A phenylalanine on one helix of the enamine deaminase RidA sits at the heart of this site, with further nonpolar side chains beside it and charged ones around the rim. The binder is a nanobody, numbered sequentially along its chain, as is the target.

Target sequence: MTRVMTLAAPRPGGHYEQAIVAGNTVFVSGQLGVLRGEDPTRPLRAQTLFALANMEAVLIASGCDRSRVVKTTVYVSDIADWDEVNAAYADFFGHHRPARSVVPAGLLHFGAKLEIEAIAVI

Starting nanobody: QVQLVESGGGLVQSGDSLRLSCTASGRTFGIQSMGWYRQAPGKRRELVADIIGGRWTSYADSVKGRFTISRDNTKDTVYLQMNSLKPEDTAVYYCNAKTVGDEPAYWGKGTQVTVSS

Folding the sequences together gives this model.
């Protein structure tokens, strides 16, 4: 079991790692659409791409990339945002289509509009 | 500590193009996004364009299809190509950078863009 830490992604703000590698499976901690002190009204597309870019920085440090993601869970503060999140998400993944759940979660940390966690295989 | 220096502002005619650049210097490791905001007289500062992870872009509706943001990751420089400029694009344009840390976003001093009819 390997703990993942990269300076290219947000440092953990609590009792968790950026990711854990167990065998050839990578478990990526949730990535928020904004960080502490950022304006939470930042457009949803920007928040979605920010979370996904940070997720990929962690994946790269784990030995893989977005093409190796097999499952995502997308927590949204408002389910009405589904279509816009989906569009930015699709731009990011391109032809790759991980298994996915989109879940209404209520208020997220820092007022973020979304948070994304992922499972990938090396 | 990051310093941002904008350049490329000026006076142009309606329909013209202009290219802004912004270079980050200092401790630039961990810059996760850079972007452009603008503030017209009597208005709030608004996001114009944002580039995340050096390649993923987001735009205000008012500039989509006319403005393009890009980044040279080897030089920590972002560009804003502004085409088909309109008088309502007149504003001070500010460069902005966000890191993955807990520190506040960094801002440049701004560059004036004036579009006459």
């Amino acid at each position: 079991m390997t703990r993942v830490m990269t300076l290219a992604a947000p440092r953990p703000g609590g009792h968790y790692e950026q990711a854990i590698v167990a065998g050839n499976t990578v478990f990526v901690s949730g990535q928020l659409g904004v960080l502490r002190g950022e304006d939470p009204t930042r457009p949803l597309r920007a928040q979605t791409l920010f979370a996904l870019a940070n997720m990929e920085a962690v994946l790269i440090a784990s030995g893989c990339d977005r093409s190796r993601v097999v499952k995502t869970t997308v927590y949204v503060s408002d389910i009405a945002d589904w279509d816009e999140v989906n569009a930015a998400y699709a731009d990011f993944f391109g032809h790759h289509r991980p298994a996915r759940s989109v879940v209404p979660a209520g208020l997220l940390h820092f007022g973020a509009k979304l948070e994304i966690e992922a499972i990938a295989v090396i | 500590q990051v310093q941002l220096v904008e350049s490329g502002g000026g006076l142009v005619q309606s329909g013209d193009s202009l290219r802004l650049s912004c270079t980050a210097s200092g401790r630039t490791f961990g810059i996760q996004s850079m972007g452009w905001y603008r503030q017209a007289p009597g208005k709030r500062r608004e996001l114009v364009a944002d580039i995340i992870g050096g390649r993923w872009t987001s735009y205000a509706d008012s500039v989509k299809g006319r403005f393009t943001i890009s980044r040279d990751n080897t030089k920590d420089t972002v560009y804003l190509q502004m085409n088909s400029l309109k008088p309502e694009d007149t504003a001070v344009y500010y460069c902005n950078a966000k890191t993955v840390g807990d520190e506040p976003a960094y801002w440049g001093k701004g560059t004036q863009v004036t579009v006459s009819s």

All structures and outcomes here are computed, so each verdict comes from a prediction and not from an assay.

At the start, the binder's Gln32 in CDR1 and Ile52 in CDR2 both touch that phenylalanine, the target's Phe50. The binder's Trp56 lies against the target's Leu49, Arg66, Asp91 and Phe92, while Val100 in CDR3 rests on Ala9 and Pro10. Each step makes substitutions in the baseline, meaning the best design so far.

True or false: relative to the baseline, F29L with S58F is predicted to favor binding? False; it is predicted to disfavor binding strongly. In the baseline, the binder's Phe29 in CDR1 has no lasting target contact, and Ser58 in CDR2 fits against the target's Arg45 and Ala46. The variant cannot be placed reliably on the target. An aromatic ring may be too bulky for the serine's space, but the two substitutions cannot be judged separately.

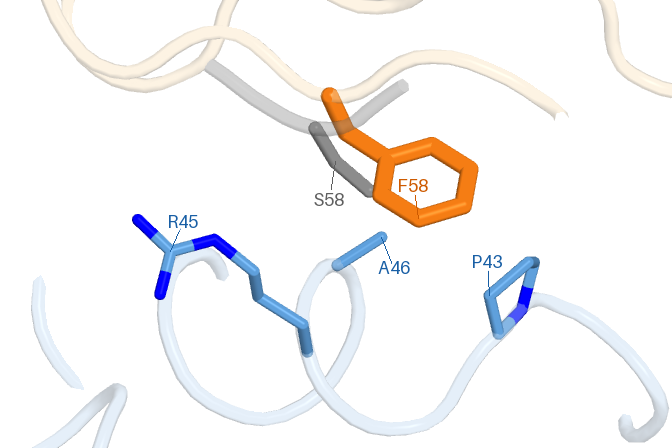
S58F beside the target's Pro43, Arg45 and Ala46, with the old side chain gray, the new one orange and target residues blue. Only one of the repeated predictions is pictured each time, with dashes for its possible hydrogen bonds; the text goes by what most predictions agree on, which may be fewer bonds.

Does I52L with S58G leave predicted binding better or worse? Much worse, with no dependable binding mode. The binder's Ile52 normally nestles against the target's Ala46, Leu49 and Phe50. Leucine is just as nonpolar but branches farther from the backbone, and glycine removes the side chain that meets Arg45 and Ala46. Either change could loosen the fit of CDR2.

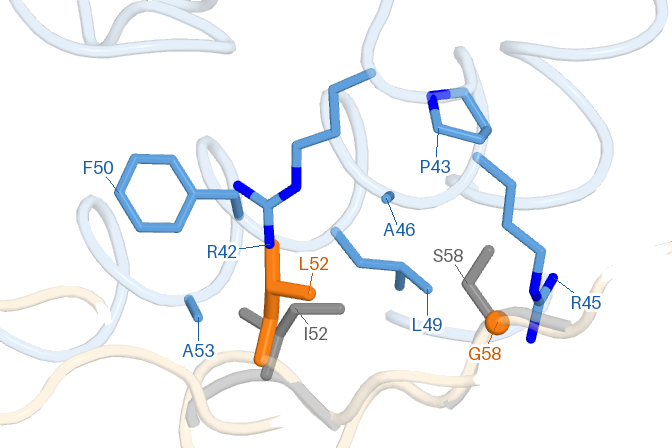
I52L and S58G overlaid on the baseline pose, near the target's Arg45, Ala46, Leu49 and Phe50.

What is the predicted effect of D50G with I52Q on binding? Strongly negative. The binder's Asp50 in CDR2 forms a salt bridge with the target's Arg42, which glycine cannot do, and glutamine brings a polar amide to the nonpolar patch that Ile52 covers. The variant finds no convincing pose, plausibly for either reason or both.

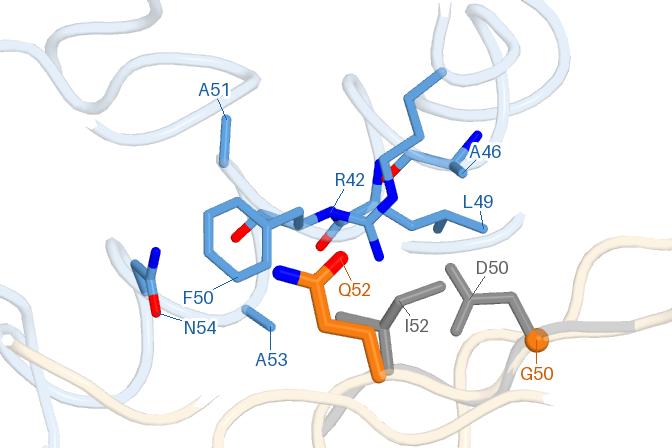
D50G and I52Q overlaid on the baseline pose, near the target's Arg42, Ala46, Leu49 and Phe50.

How does the Q32N variant stack up against the baseline on predicted binding? Behind it. The binder's Gln32 lies against the target's Phe50 and Asn54, and hydrogen bonds to Asn54 and the backbone of Ala8. Asparagine keeps the amide but is one carbon shorter, and the variant's placement becomes uncertain. Reach seems to matter here.

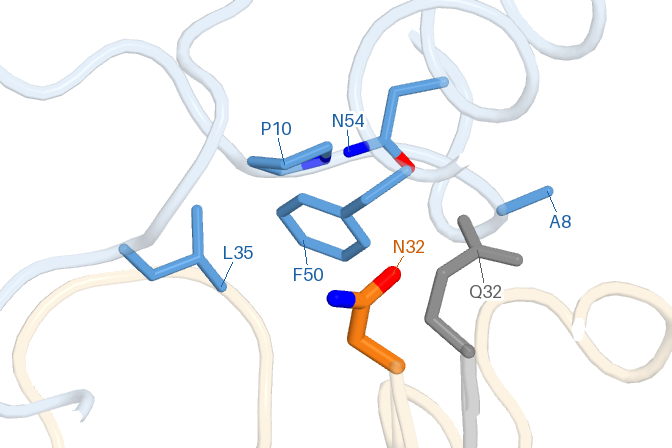
Q32N with the target's Ala8, Phe50 and Asn54.

Is the T57E variant expected to bind worse? Yes, far worse. The binder's Thr57 in CDR2 hydrogen bonds to the target's Arg45 through its backbone, and with glutamate no reliable complex emerges. Glutamate has the same backbone groups, so the contacts do not explain the loss. The added negative charge may be unwelcome.

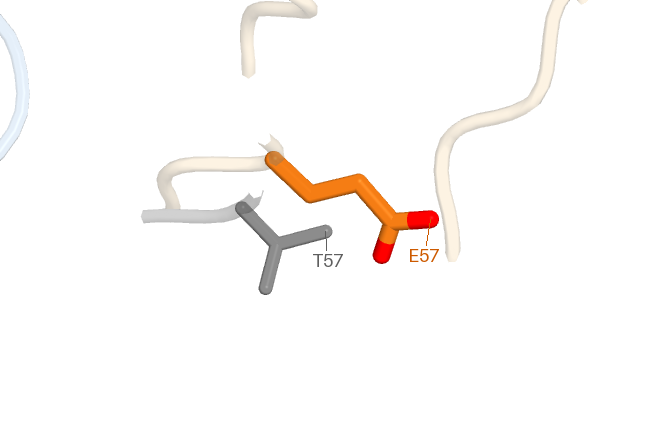
T57E, with no target residue near enough to draw.

True or false: S33I with T57S is predicted to favor binding? False; the prediction is much poorer and gives no settled pose. The binder's Ser33 in CDR1 hydrogen bonds to the target's Arg42, and isoleucine has no hydroxyl to offer. Serine at 57 could in principle keep the backbone bond to Arg45, which makes S33I a natural suspect, but neither is tested alone.

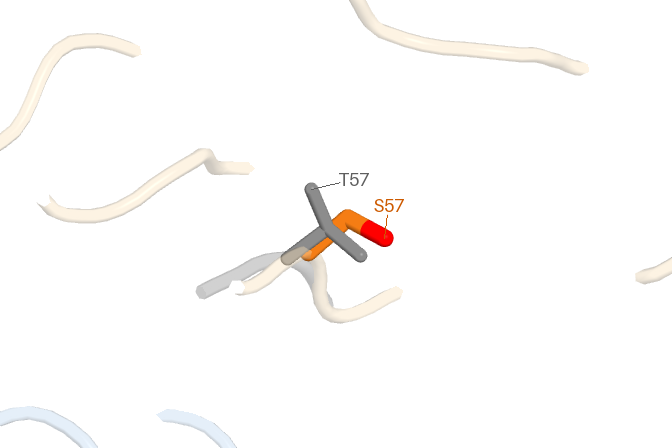
T57S, with no target residue close enough to appear.

Does G101A with P104R leave predicted binding better or worse? Much better, and this variant becomes the baseline. Both positions are in the binder's CDR3. Gly101 only grazes the target's Arg11 and Leu35, whereas Ala101 packs against Leu7. Pro104 has no persistent contact, and Arg104 merely brushes Leu35.

Elsewhere, the binder's Lys98 gains contact with Leu35 and a salt bridge with Glu38, Gln32 reaches Ala53, and Trp56 leaves Arg66. Replacing a glycine and a proline changes the shapes a loop can adopt, so CDR3 may be seating itself better. The credit belongs to the pair.

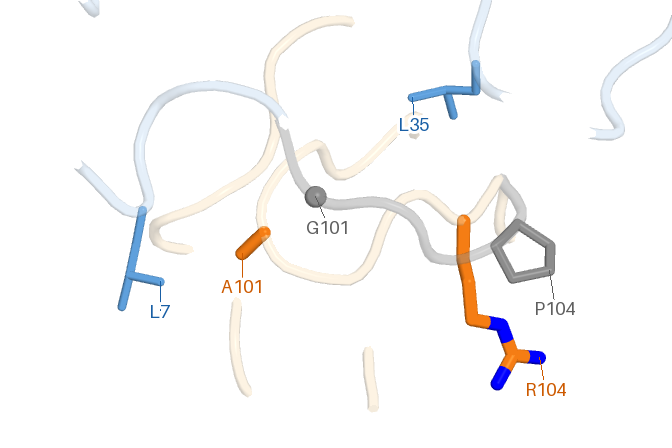
G101A and P104R with the target's Leu7 and Leu35, the earlier binder overlaid on the variant's pose.

What is the predicted effect of G53R with T57G? Strongly negative. The binder's Gly53 in CDR2 only skims the target's Ala53, while arginine packs against it and hydrogen bonds to the backbone of Ala8. Gly57 keeps the backbone bond to Arg45, and Trp56 regains Arg66. However, the binder's Phe29 parts from Leu7, Trp56 from Asp91, and Lys98 from Phe50. The arginine may push the binder out of position, or the glycine may slacken CDR2. New contacts at a substituted residue do not guarantee a better interface.

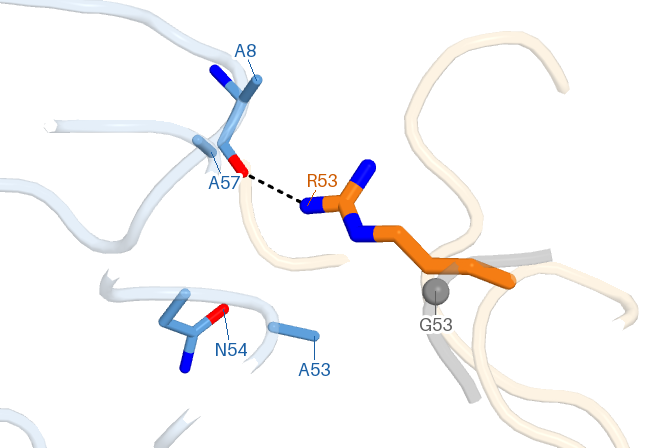
G53R with the target's Ala8, Ala53, Asn54 and Ala57.

How does G53D with V100L stack up on predicted binding? Far behind the baseline. The binder's new Asp53 lands near the target's Glu56, where like charges would repel. Leu100 touches the same target residues as Val100, namely Ala8, Ala9, Pro10 and Phe50. Meanwhile the binder's Gln32 loses Ala53, Ser33 its bond to Arg42, and Lys98 its contact with Phe50. Repulsion is a plausible cause, though crowding by the larger leucine could contribute.

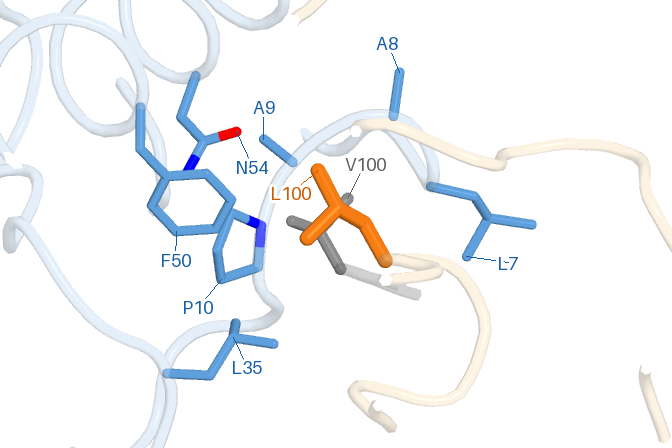
V100L with the target's Ala8, Ala9, Pro10 and Phe50.

Is the K98L variant expected to bind worse? No, better, and it becomes the baseline. The binder's Lys98 in CDR3 lies against the target's Leu35, Glu38, Arg42 and Phe50, pairing with Glu38 but holding its positive charge close to Arg42. Leucine touches the same residues without a charge. The gain comes despite losing that salt bridge, the links from the binder's Ser33 and Asp50 to Arg42, and the contact of Ala101 with Leu7. Removing the repulsion and giving Leu35 and Phe50 a nonpolar partner probably outweighs those losses.

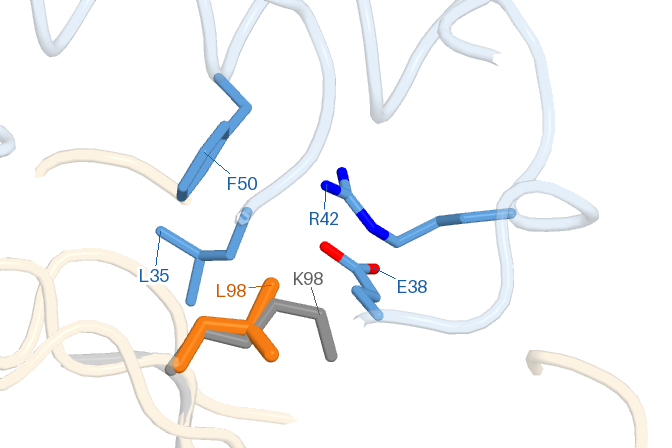
K98L among the target's Leu35, Glu38, Arg42 and Phe50.

True or false: T57R with T99A is predicted to favor binding? False; binding looks essentially unaffected, and the baseline stays. The binder's Arg57 keeps the backbone bond to the target's Arg45, and Ala99 in CDR3, like threonine, hardly meets Leu35. The binder's Ala101 regains Leu7, while Glu103 trades packing on Arg36 for a hydrogen bond to the backbone of Arg11. Position 57 can evidently hold a long side chain in this setting, so size alone is unlikely to explain the glutamate result.

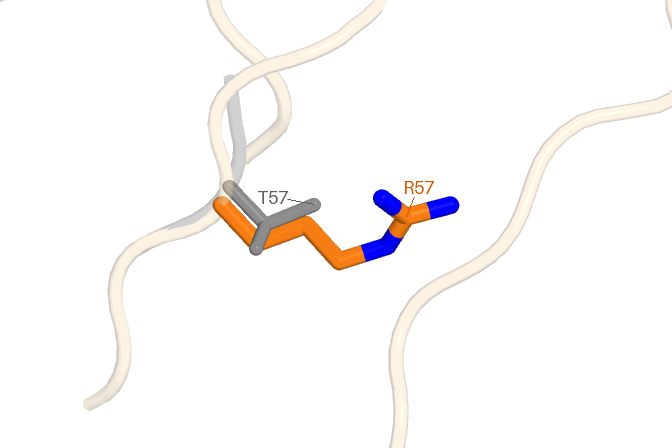
T57R, with no target residue within drawing range.

Does Q32V leave predicted binding better or worse? Worse. In this baseline, the binder's Gln32 packs against the target's Phe50 and Ala53 and hydrogen bonds to Asn54. Valine keeps only Phe50. Farther off, the binder's framework Arg44 loses a salt bridge with Asp39, and Glu103 again swaps packing on Arg36 for the Arg11 backbone. Like asparagine, valine seems too short for this position.

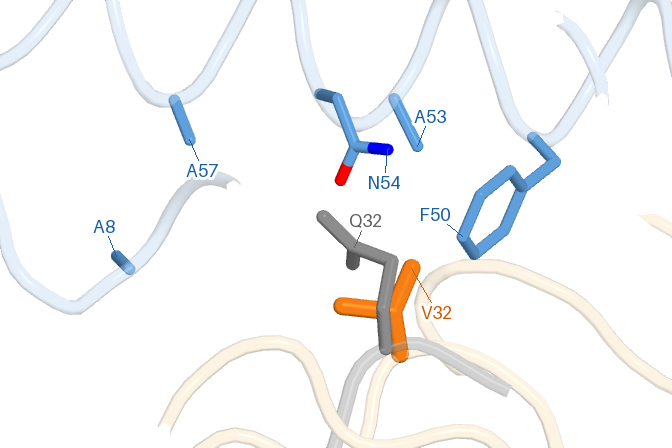
Q32V with the target's Phe50, Ala53 and Asn54.

What is the predicted effect of Q32M? Neutral, so Gln32 stays. Methionine gives up the hydrogen bond but packs against the target's Phe50, Ala53 and Asn54, and the binder's Arg44 again loses Asp39. Together, the substitutions at 32 suggest that a long, flexible side chain matters more than an amide.

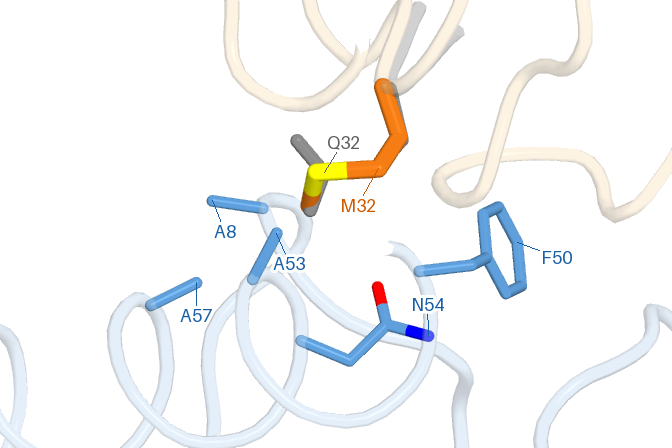
Q32M with the target's Phe50, Ala53 and Asn54.

How does S33W with S58R stack up on predicted binding? Far behind the baseline, with no trustworthy pose. The binder's Ser33 now lightly touches the target's Phe50, and Ser58 rests against Arg45. Both replacements are much larger, and arginine would also put a positive charge beside Arg45. Crowding or repulsion could be responsible.

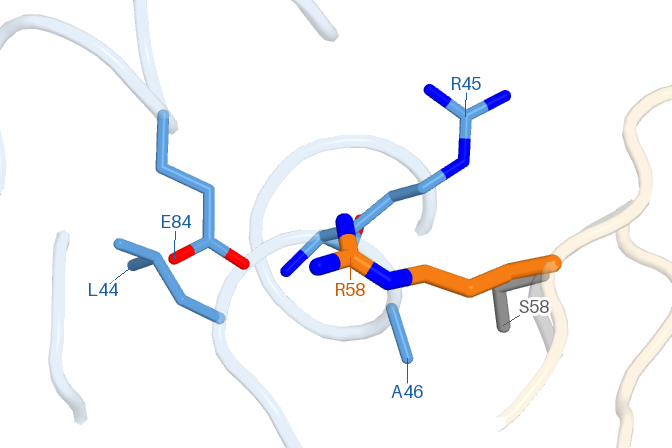
S58R overlaid on the baseline pose, near the target's Leu44, Arg45, Ala46 and Glu84.

Is the E103I variant expected to bind worse? No, about equally, and the baseline stays. The binder's Glu103 in CDR3 lies against the target's Pro10 and Arg36 and forms a salt bridge with Arg36. Isoleucine instead packs against Arg11, Leu35 and Arg36, while the binder's Ser58 picks up Ala46. Arginine has a nonpolar stem as well as a charged tip, and the added packing seems to offset the lost charge pair.

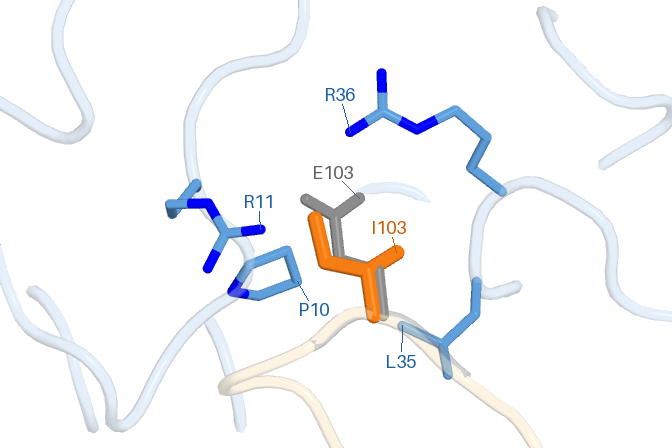
E103I with the target's Pro10, Arg11, Leu35 and Arg36.

True or false: T99S with E103I is predicted to favor binding? True, and the pair is kept. The binder's Ile103 now covers the target's Pro10 as well as Arg11, Leu35 and Arg36, while Ser99, like threonine, only brushes Leu35. The binder's Ser33 and Asp50 recover their links to Arg42, Ser58 gains Ala46, and Arg44 loses Asp39. Since E103I alone is neutral, T99S appears to make the difference in its company. It may let the loop settle more closely, as its own contact explains little.

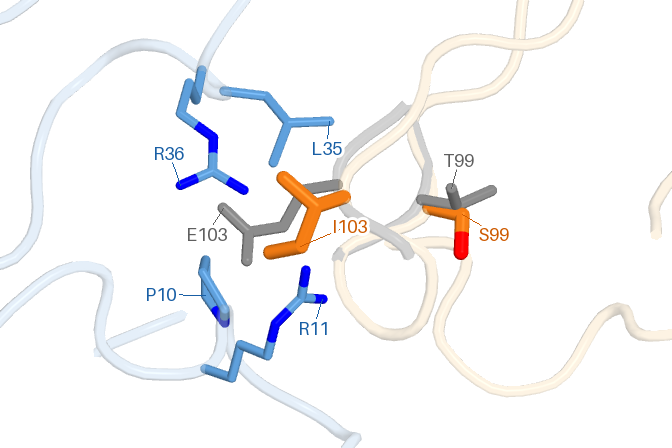
T99S and E103I with the target's Pro10, Arg11, Leu35 and Arg36.

The best design overall carries K98L, T99S, G101A, E103I and P104R, all in CDR3. It has a confidently modelled interface and is predicted to bind far better than the starting nanobody.

Final nanobody: QVQLVESGGGLVQSGDSLRLSCTASGRTFGIQSMGWYRQAPGKRRELVADIIGGRWTSYADSVKGRFTISRDNTKDTVYLQMNSLKPEDTAVYYCNALSVADIRAYWGKGTQVTVSS

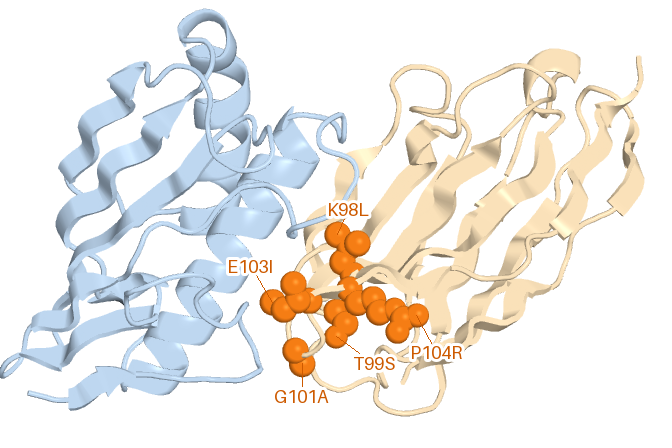
The whole final complex, with the target pale blue, the binder pale orange and side chains that differ from the start as orange spheres.

What does this target want from a binder? The predictions favor nonpolar cover for the target's Phe50 and its neighbors. The binder's Ile52 and Trp56 supply it along the helical face around Leu49 and Phe92. Leu98, Val100, Ala101 and Ile103 supply it over the target's loops, at Leu7 to Arg11 and around Leu35, with Ile103 paying off alongside Ser99 and Ala101 supported only together with Arg104. Binder position 32 favors the reach of glutamine or methionine. In the best design, Ser33 and Asp50 provide polar partners for the target's Arg42, and the backbone of residue 57 holds Arg45.

The predictions disfavor shorter side chains at binder position 32, glutamate at 57, and lysine rather than leucine at 98, beside the target's Arg42. They also caution against replacing Ile52 or enlarging Ser33, Gly53 or Ser58, although that evidence comes only from paired substitutions.